# Substitutions in a minibinder against a cyanobacterial helix-turn-helix regulator

The surface covered by this binder was a patch of helices and adjoining loop residues on a helix-turn-helix transcriptional regulator from Cyanophyceae. It mixed aromatic rings with charged and small polar side chains. Nothing was tested at the bench: all structures and effects on binding came from a model.

Target sequence, possibly one domain of the full protein: MLNRLKEFADAKGLTAYALWKSTSLSEPTVYRLYKDPSLIPSGKVLEGLATAFPDTTPNDWLKFDRDAA

Starting minibinder, 92 residues: SFFKEFERVARKLNEKFRNLIIDLANGKISARDVRREARRIDRFMRRRFGVDMHHEVLVNEYVNDPDVSAKEALDTLEDRLEDIIKLVKAAQ

The two are predicted to dock like this:
Amino acid sequence: MLNRLKEFADAKGLTAYALWKSTSLSEPTVYRLYKDPSLIPSGKVLEGLATAFPDTTPNDWLKFDRDAA
Amino acid sequence: SFFKEFERVARKLNEKFRNLIIDLANGKISARDVRREARRIDRFMRRRFGVDMHHEVLVNEYVNDPDVSAKEALDTLEDRLEDIIKLVKAAQ
């Protein structure tokens, strides 16, 4: 499982700064996840994303490894 | 021009603040003193340019969250500066 926060932000025309400002999450946490897709968001981060972007779902923020399929 | 002056001052004050974070991480200055200077810089940038640099927020997150390393704080500081500069340029 990977996070796709950079791709999510890019699709909405958001910088990491604008992504952070849209949430109530810690700034270093948002930037860390944005820069490294191998980091897994905590449940608190997922709730923050759902609150800030209510029209989106975890499928917009996460990528699951399908190579084994 | 407004943008050229903003960028020059923002980069200069960001470098100053970067050095304060390094001094804090090395135990050379207290968190209270860094927080005070962060507030001063943030207030100055708001008054002069109408832009929030958020230095105080970053100090508080670095000090209060043991999972935030000095390297992560410094990297965040640099990345945010570039994002803010892009936003200010686009607003011109």

On the target, the patch comprised the helical residues Ala16, Tyr17, Ala18, Trp20, Lys21, Glu27, Pro28, Tyr31, Arg32 and Lys35, with Thr15 and Ser26 in loops. Every substitution was made in the binder, and each design was built on and compared with the template, meaning the best design up to that point. The first template was the starting sequence, which the model could not place reliably on the target.

## Design 1: D83F

With the starting sequence as the baseline, D83F lowered predicted affinity for the target. It exchanged a small acid in the binder's fourth helix for an aromatic ring. Neither version had a dependable placement, so no contact could account for the drop, and Asp83 stayed.

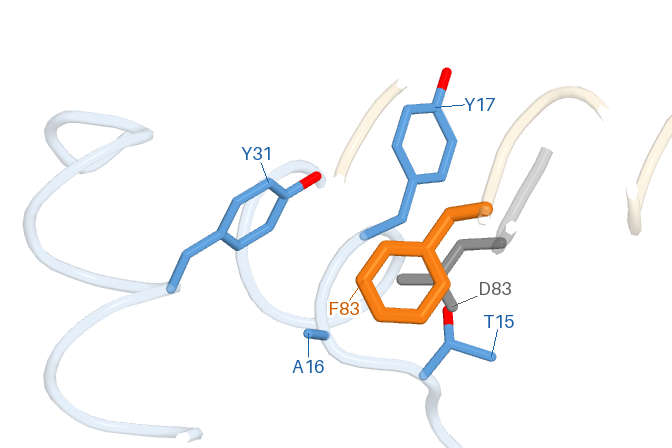
D83F near target Thr15, Ala16, Tyr17 and Tyr31, with the old side chain in gray, the new one in orange and target residues in blue. The close-ups each come from a single predicted structure, whose polar contacts are dashed; the discussion ignores those that don't recur across predictions.

## Design 2: E72W and D83T

Under E72W and D83T together, the modelled affinity moved downward. Both removed negative charge from helix 4, one adding a bulky indole and the other a short hydroxyl-bearing side chain. The binding mode remained uncertain, and the loss could not be assigned to either substitution. Both were dropped.

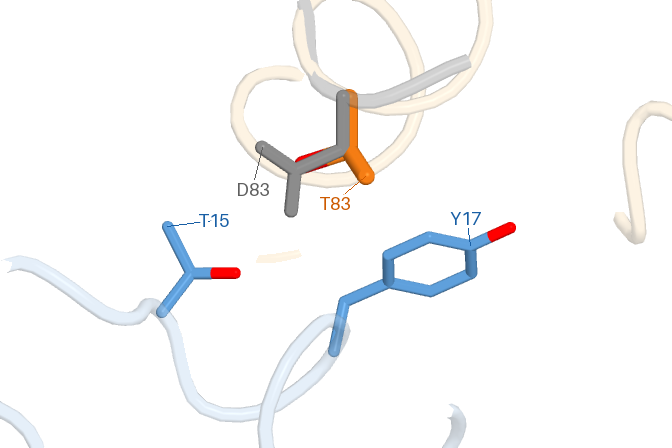
D83T near target Thr15 and Tyr17, with the old binder superposed on the new pose.

## Design 3: D79Y

D79Y was evaluated for its effect on binding, and the prediction was unfavorable. Another acid in helix 4 became an aromatic residue, again without producing a well-defined complex. There were no trustworthy contacts to interpret, and the template was unchanged.

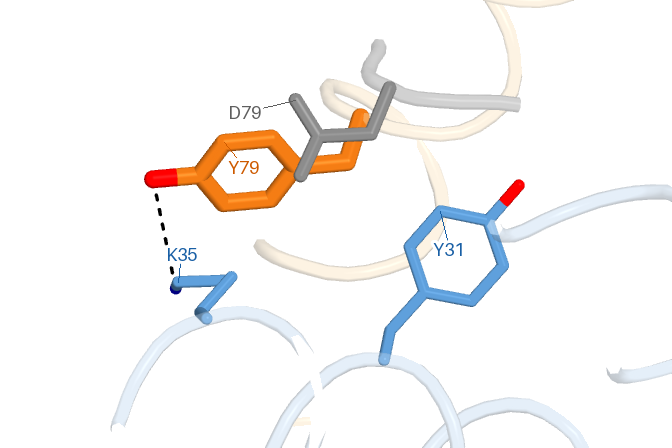
D79Y beside target Tyr31 and Lys35.

## Design 4: L87W

Within the binder, the L87W change decreased computed affinity. It enlarged a hydrophobic side chain toward the end of helix 4, but the model still could not settle where the binder sat. The cause of the loss was unclear, and Leu87 was retained.

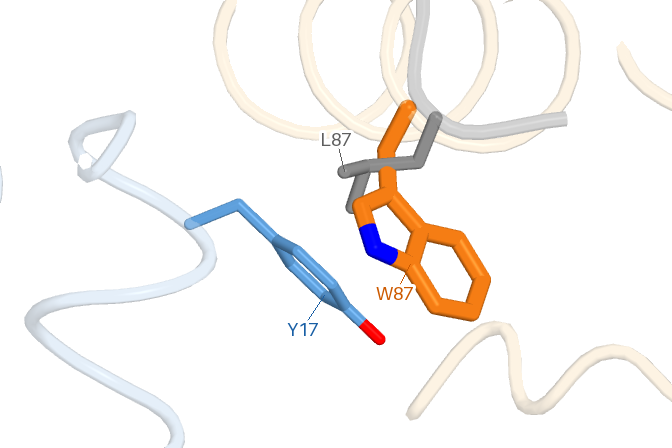
L87W beside target Tyr17.

## Design 5: H54D and R80K

Against the starting sequence, H54D and R80K together raised predicted affinity by a large margin. The binder now took up a well-defined position. Asp54, in the loop before helix 3, hydrogen-bonded to the target's Tyr17, rested against Trp20 and formed a salt bridge with Lys21. Lys80, in helix 4, lay along target Tyr17 and Glu27 and paired its charge with Glu27.

Each new side chain thus met an opposite charge, which plausibly helped fix the orientation, although this design could not separate their contributions. It became the template.

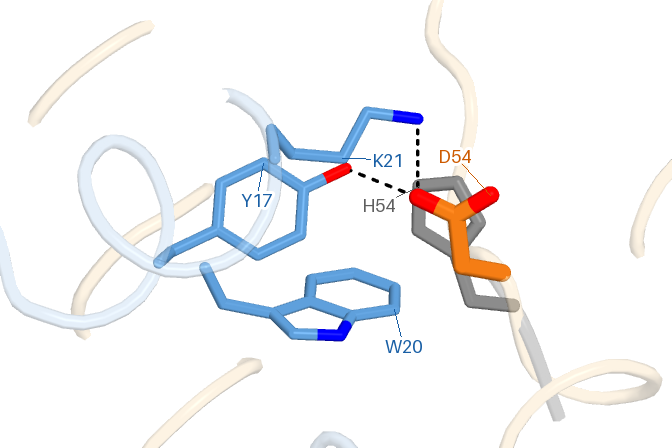
H54D among target Tyr17, Trp20 and Lys21.

## Design 6: T76I

Under T76I, the predicted affinity moved sharply upward. Thr76, in helix 4, had touched the target's Glu27 and Tyr31, and isoleucine reached Pro28 as well. Replacing a hydroxyl with a larger hydrocarbon group probably suited the nonpolar faces of the proline and tyrosine rings.

The surrounding interface also shifted. The binder's Asp67 gained a backbone hydrogen bond to target Arg32, and binder Glu72 moved its packing from Pro28 to Arg32. Binder Leu58 and Glu61 lost touch with target Pro28 and Ser26, respectively. Ile76 was carried forward.

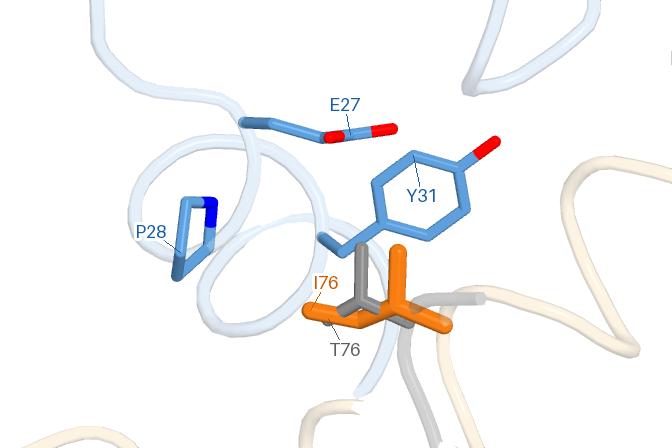
T76I against target Glu27, Pro28 and Tyr31.

## Design 7: I84L

When I84L was evaluated, the predicted effect on binding was strongly unfavorable. Both isomers packed against the target's Tyr17 from helix 4, so the contacts did not explain the loss. The different branching may have altered the fit against the ring or within the binder itself. The template kept Ile84.

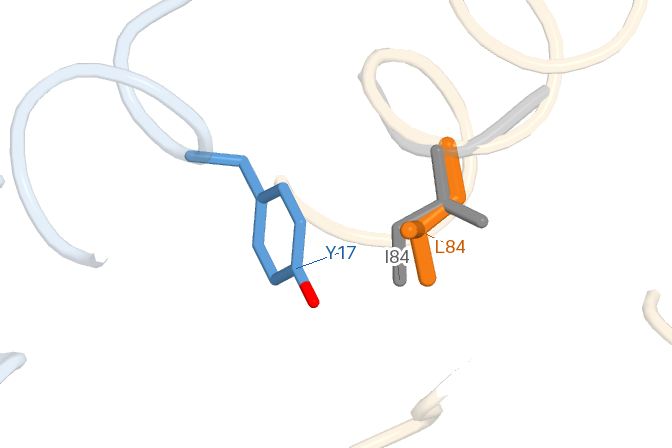
I84L next to target Tyr17.

## Design 8: D83F

Made this time in a template with a defined pose, the D83F change greatly decreased modelled affinity. Asp83 had packed against target Thr15 and Tyr17 while hydrogen-bonding to the Tyr17 backbone and to Tyr31. Phenylalanine touched all of these residues, plus Ala16, but made no hydrogen bonds. The extra packing apparently could not compensate for leaving those polar groups without their partner, and the substitution was discarded.

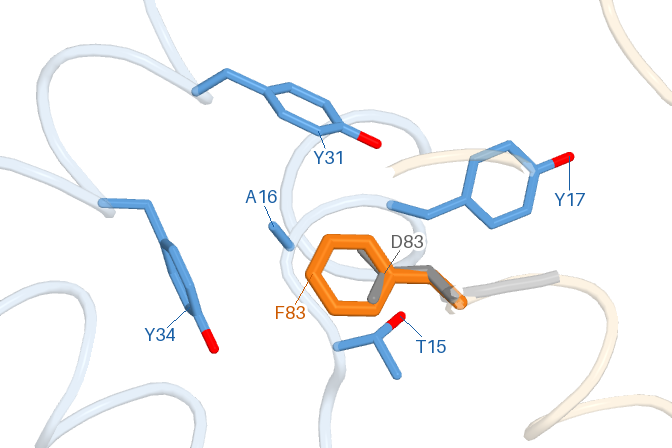
D83F with target Thr15, Ala16, Tyr17, Tyr31 and Tyr34.

## Design 9: V68M

With the template as the baseline, V68M lowered computed affinity. Valine and methionine both rested on the target's Pro28 from the loop between helices 3 and 4. With methionine, however, target Arg32 lost its hydrogen bond to the binder's Asp67 backbone and its packing with Glu72, and gained a salt bridge to binder Asp65. The longer side chain seemed to have nudged the loop into a poorer arrangement, and Val68 stayed.

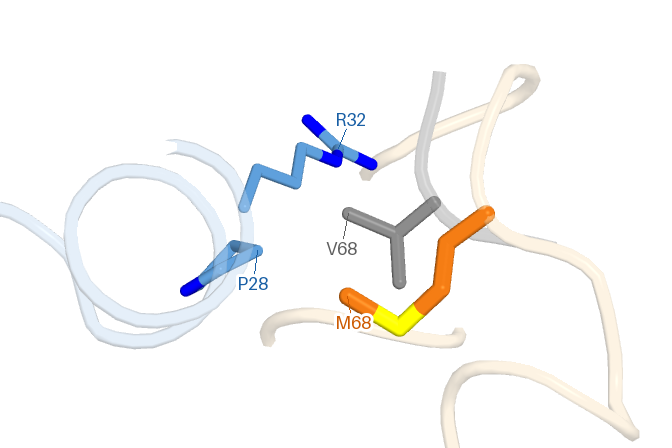
V68M near target Pro28 and Arg32.

## Design 10: E72K

Under E72K, the predicted affinity moved steeply downward. Glu72, early in helix 4, had leaned on the target's Arg32 and formed a salt bridge with it. With lysine there, the binder could no longer be placed with confidence. Turning an attraction into a repulsion was a likely cause, and the template was left as it was.

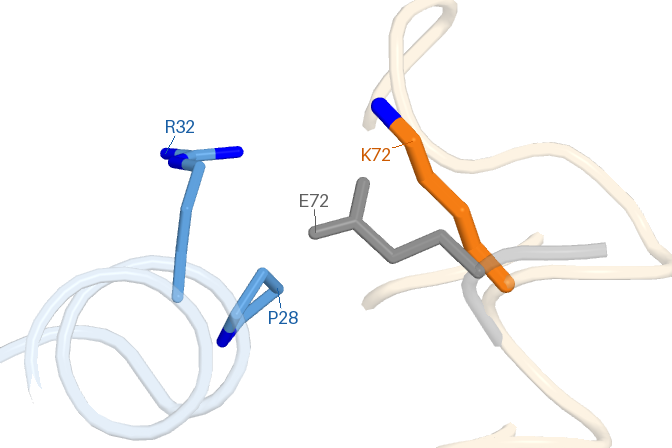
E72K near target Pro28 and Arg32.

## Design 11: E61R and E72P

E61R and E72P were evaluated as a pair, and the prediction was strongly unfavorable. Glu61, in helix 3, had packed against target Glu27 and Pro28 and hydrogen-bonded to the Glu27 backbone, despite the nearby like charge. Arg61 touched Ser26 and Pro28 and lacked that bond.

Pro72 made no lasting contact with the target, and Arg32 lost both its salt bridge and its hydrogen bond to the binder's Asp67 backbone. Proline can also distort a helix. The damage could not be apportioned between the substitutions, and neither was kept.

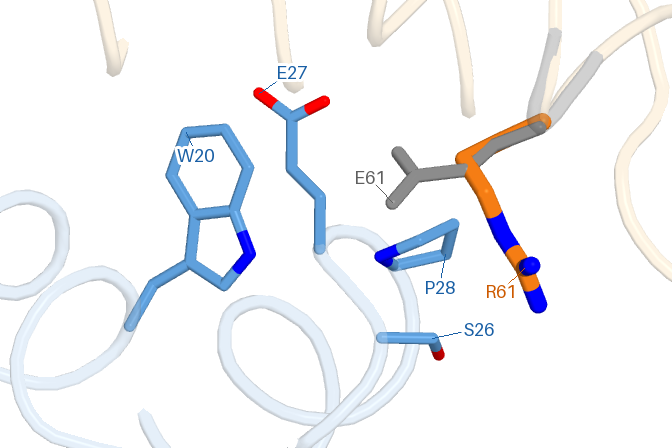
E61R with target Trp20, Ser26, Glu27 and Pro28.

## Design 12: E72I

Within the binder, the E72I change markedly decreased predicted affinity. Isoleucine held no stable contact with the target, so the packing and salt bridge with Arg32 disappeared, as did the hydrogen bond from the binder's Asp67 backbone. Since an uncharged replacement was so costly, position 72 seemed to need the attraction to Arg32 itself, beyond simply avoiding repulsion. Glu72 was retained.

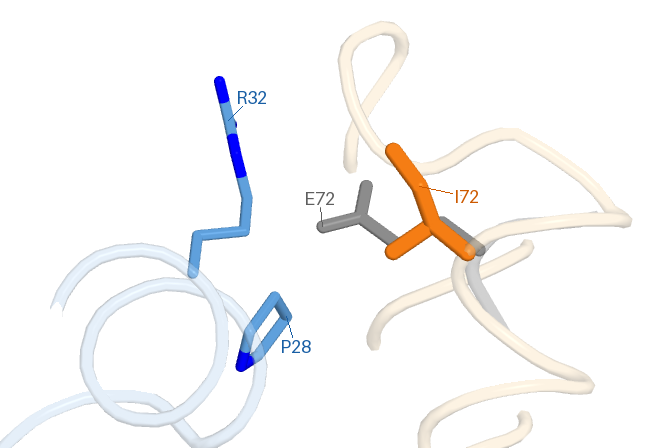
E72I near target Pro28 and Arg32.

## Design 13: D83H and L87P

Relative to the template, D83H and L87P together lowered modelled affinity substantially. Asp83 had hydrogen-bonded to the target's Tyr17 backbone and Tyr31, and Leu87 had packed against Tyr17. With both replaced, the complex lost its defined geometry. Removing the carboxylate, putting proline into helix 4, or both could have been responsible. The pair was not taken further.

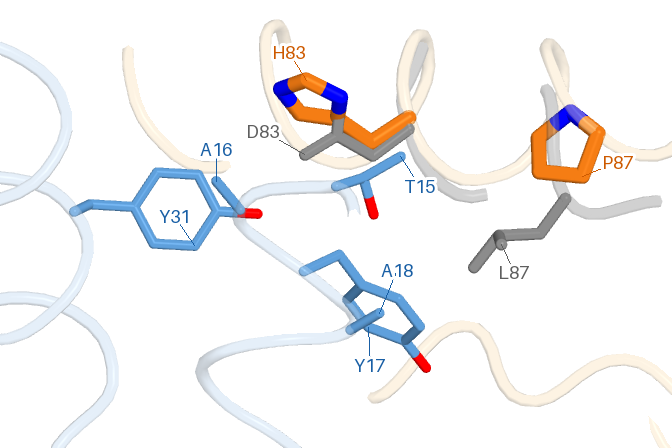
D83H and L87P with target Thr15, Ala16, Tyr17, Ala18 and Tyr31.

## Design 14: M53L

Under M53L, the predicted affinity scarcely moved. Although the position lay in the same binder loop as Asp54, neither methionine nor leucine engaged the target consistently. A conservative exchange outside the contact surface had little to alter, and the template kept Met53.

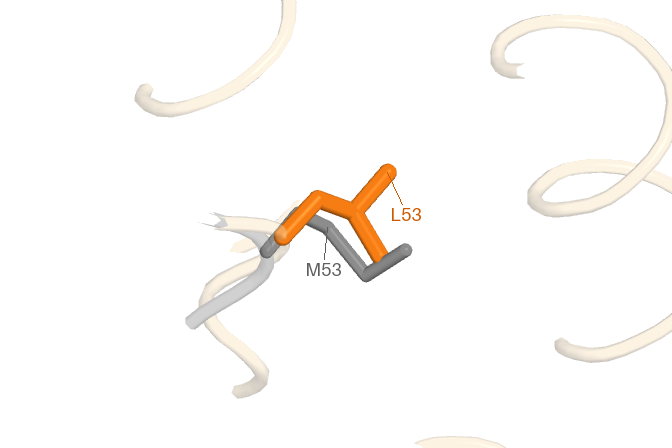
M53L, with no target residue close enough to be drawn.

## Design 15: K80E

K80E was assessed for its effect on binding, and the computed verdict was unfavorable. Lys80 had packed against target Tyr17 and Glu27 and formed a salt bridge with the latter. Glutamate gave up these contacts and placed a negative charge beside Glu27. The binder's Glu61 also drew away from Glu27, losing its packing and its hydrogen bond to that residue's backbone. The position evidently preferred a positive charge, and Lys80 stayed.

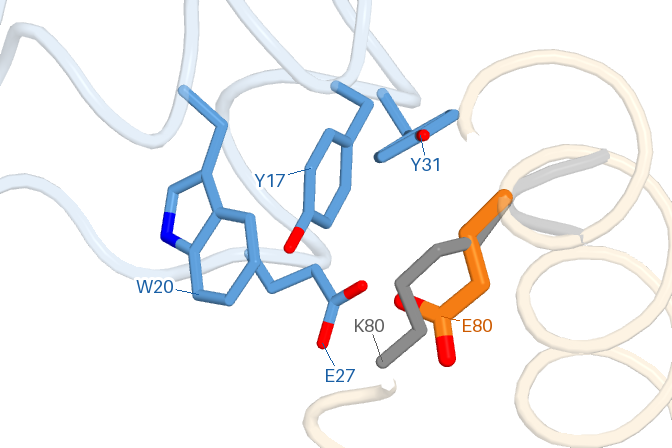
K80E among target Tyr17, Trp20, Glu27 and Tyr31.

## Design 16: L87D

Within the binder, the L87D change increased predicted affinity. Leucine had packed against the target's Tyr17, whereas aspartate rested on Thr15 and hydrogen-bonded to it. The binder's neighboring Lys86 also came into contact with Thr15. A small hydrogen-bond acceptor seemed to suit this polar edge of the site better than a hydrophobic group, in keeping with the earlier result for tryptophan. This design became the template.

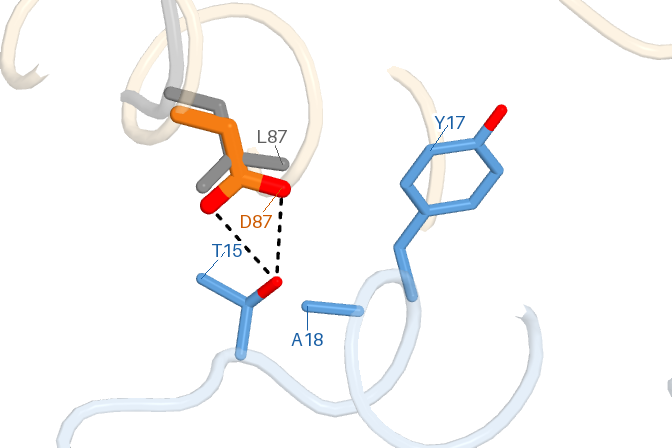
L87D beside target Thr15, Tyr17 and Ala18.

## Design 17: K80R

With the new template as the baseline, K80R kept predicted affinity at about the same level. Arginine preserved the salt bridge to the target's Glu27 but not lysine's packing against Tyr17 and Glu27, and binder Glu61 lost its hydrogen bond to the Glu27 backbone. Charge appeared to matter more here than exact shape.

Because this restored the starting residue at little or no cost, it suggested that H54D had supplied most of the gain in design 5, although the background had since changed. Lys80 remained in the template.

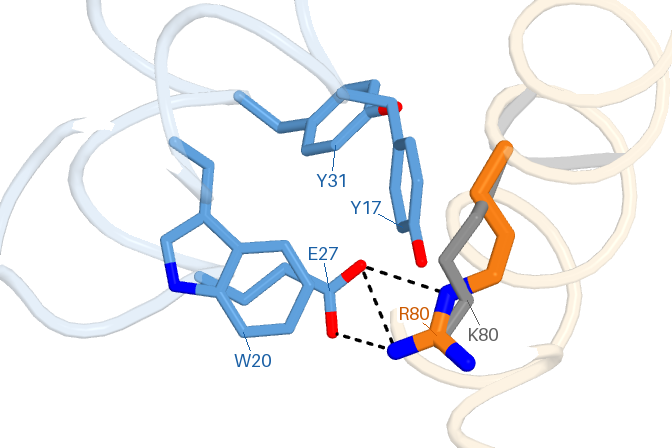
K80R among target Tyr17, Trp20, Glu27 and Tyr31.

## Design 18: D54F

Under D54F, the computed affinity moved downward. Phenylalanine packed against the target's Tyr17, Trp20 and Lys21, but could make neither aspartate's hydrogen bond to Tyr17 nor its salt bridge with Lys21. Despite the aromatic surroundings, this loop position seemed better served by a carboxylate than by a ring, whether phenylalanine or the original histidine. Asp54 was kept.

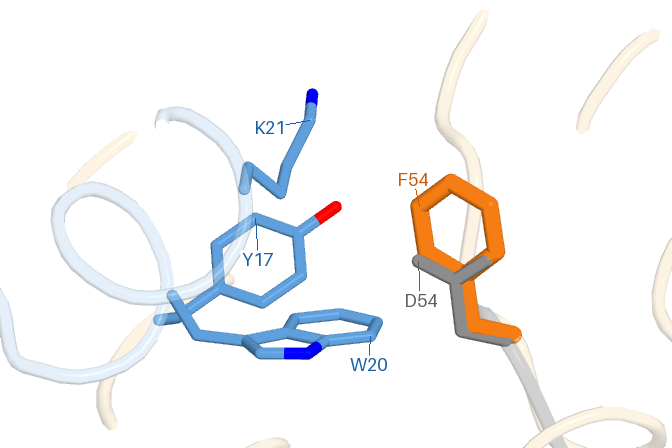
D54F among target Tyr17, Trp20 and Lys21.

## Design 19: E61F and K86E

E61F and K86E were evaluated together, and the prediction was neutral. Phe61 packed against target Ser26, Glu27 and Pro28, shedding both the hydrogen bond to the Glu27 backbone and the like-charge clash. Binder Leu58 also came to touch Glu27. In helix 4, Glu86 rested on target Thr15 as lysine had. Gains and losses may have cancelled, within position 61 or between the two substitutions. Neither was adopted.

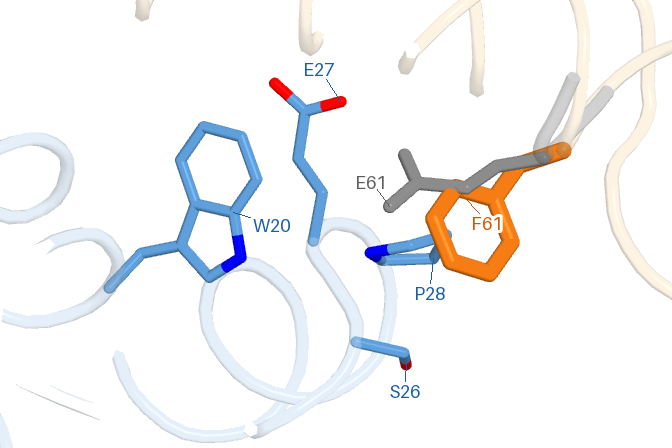
E61F with target Trp20, Ser26, Glu27 and Pro28.

## The final design

The best design overall was design 16, which carried H54D, T76I, R80K and L87D. It had a confidently modelled interface and far higher predicted affinity than the starting sequence.

Final sequence: SFFKEFERVARKLNEKFRNLIIDLANGKISARDVRREARRIDRFMRRRFGVDMDHEVLVNEYVNDPDVSAKEALDILEDKLEDIIKDVKAAQ

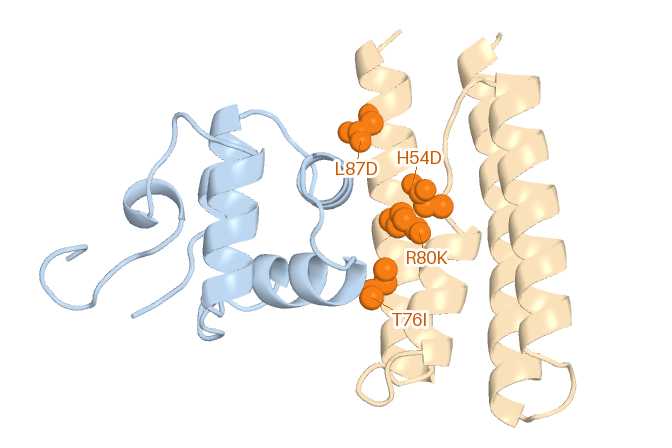
The whole final complex, with the target in pale blue, the binder in pale orange and the side chains that differ from the start as orange spheres.

## What this target wants from a binder

The predictions favored a compact hydrophobic center surrounded by matched charges and hydrogen bonds, mostly presented by the binder's helix 4. The center called for isoleucine at position 76, against target Pro28, Tyr31 and Glu27, and for isoleucine over leucine at 84, against Tyr17. Valine suited loop position 68, over Pro28, better than the longer methionine.

Around these, the model preferred an acid at binder position 54 for target Lys21 and Tyr17, an acid at 72 for Arg32, and lysine or arginine at 80 for Glu27. Aspartates at 83 and 87 supplied hydrogen bonds, the former to the target's Tyr17 backbone and Tyr31, the latter to Thr15. The binder's Asp52 and Asp79 added salt bridges to target Lys21 and Lys35, and binder Val57 packed against Trp20, though positions 52 and 57 were never varied. Position 53 tolerated a conservative exchange, and 61 and 86 tolerated a joint one.

The predictions argued against reversing the charge at binder positions 72 or 80, and against trading the acids at 54, 72 or 83 for hydrophobic side chains, even where that added packing. Proline in helix 4 also looked risky, although it was only tried alongside other substitutions.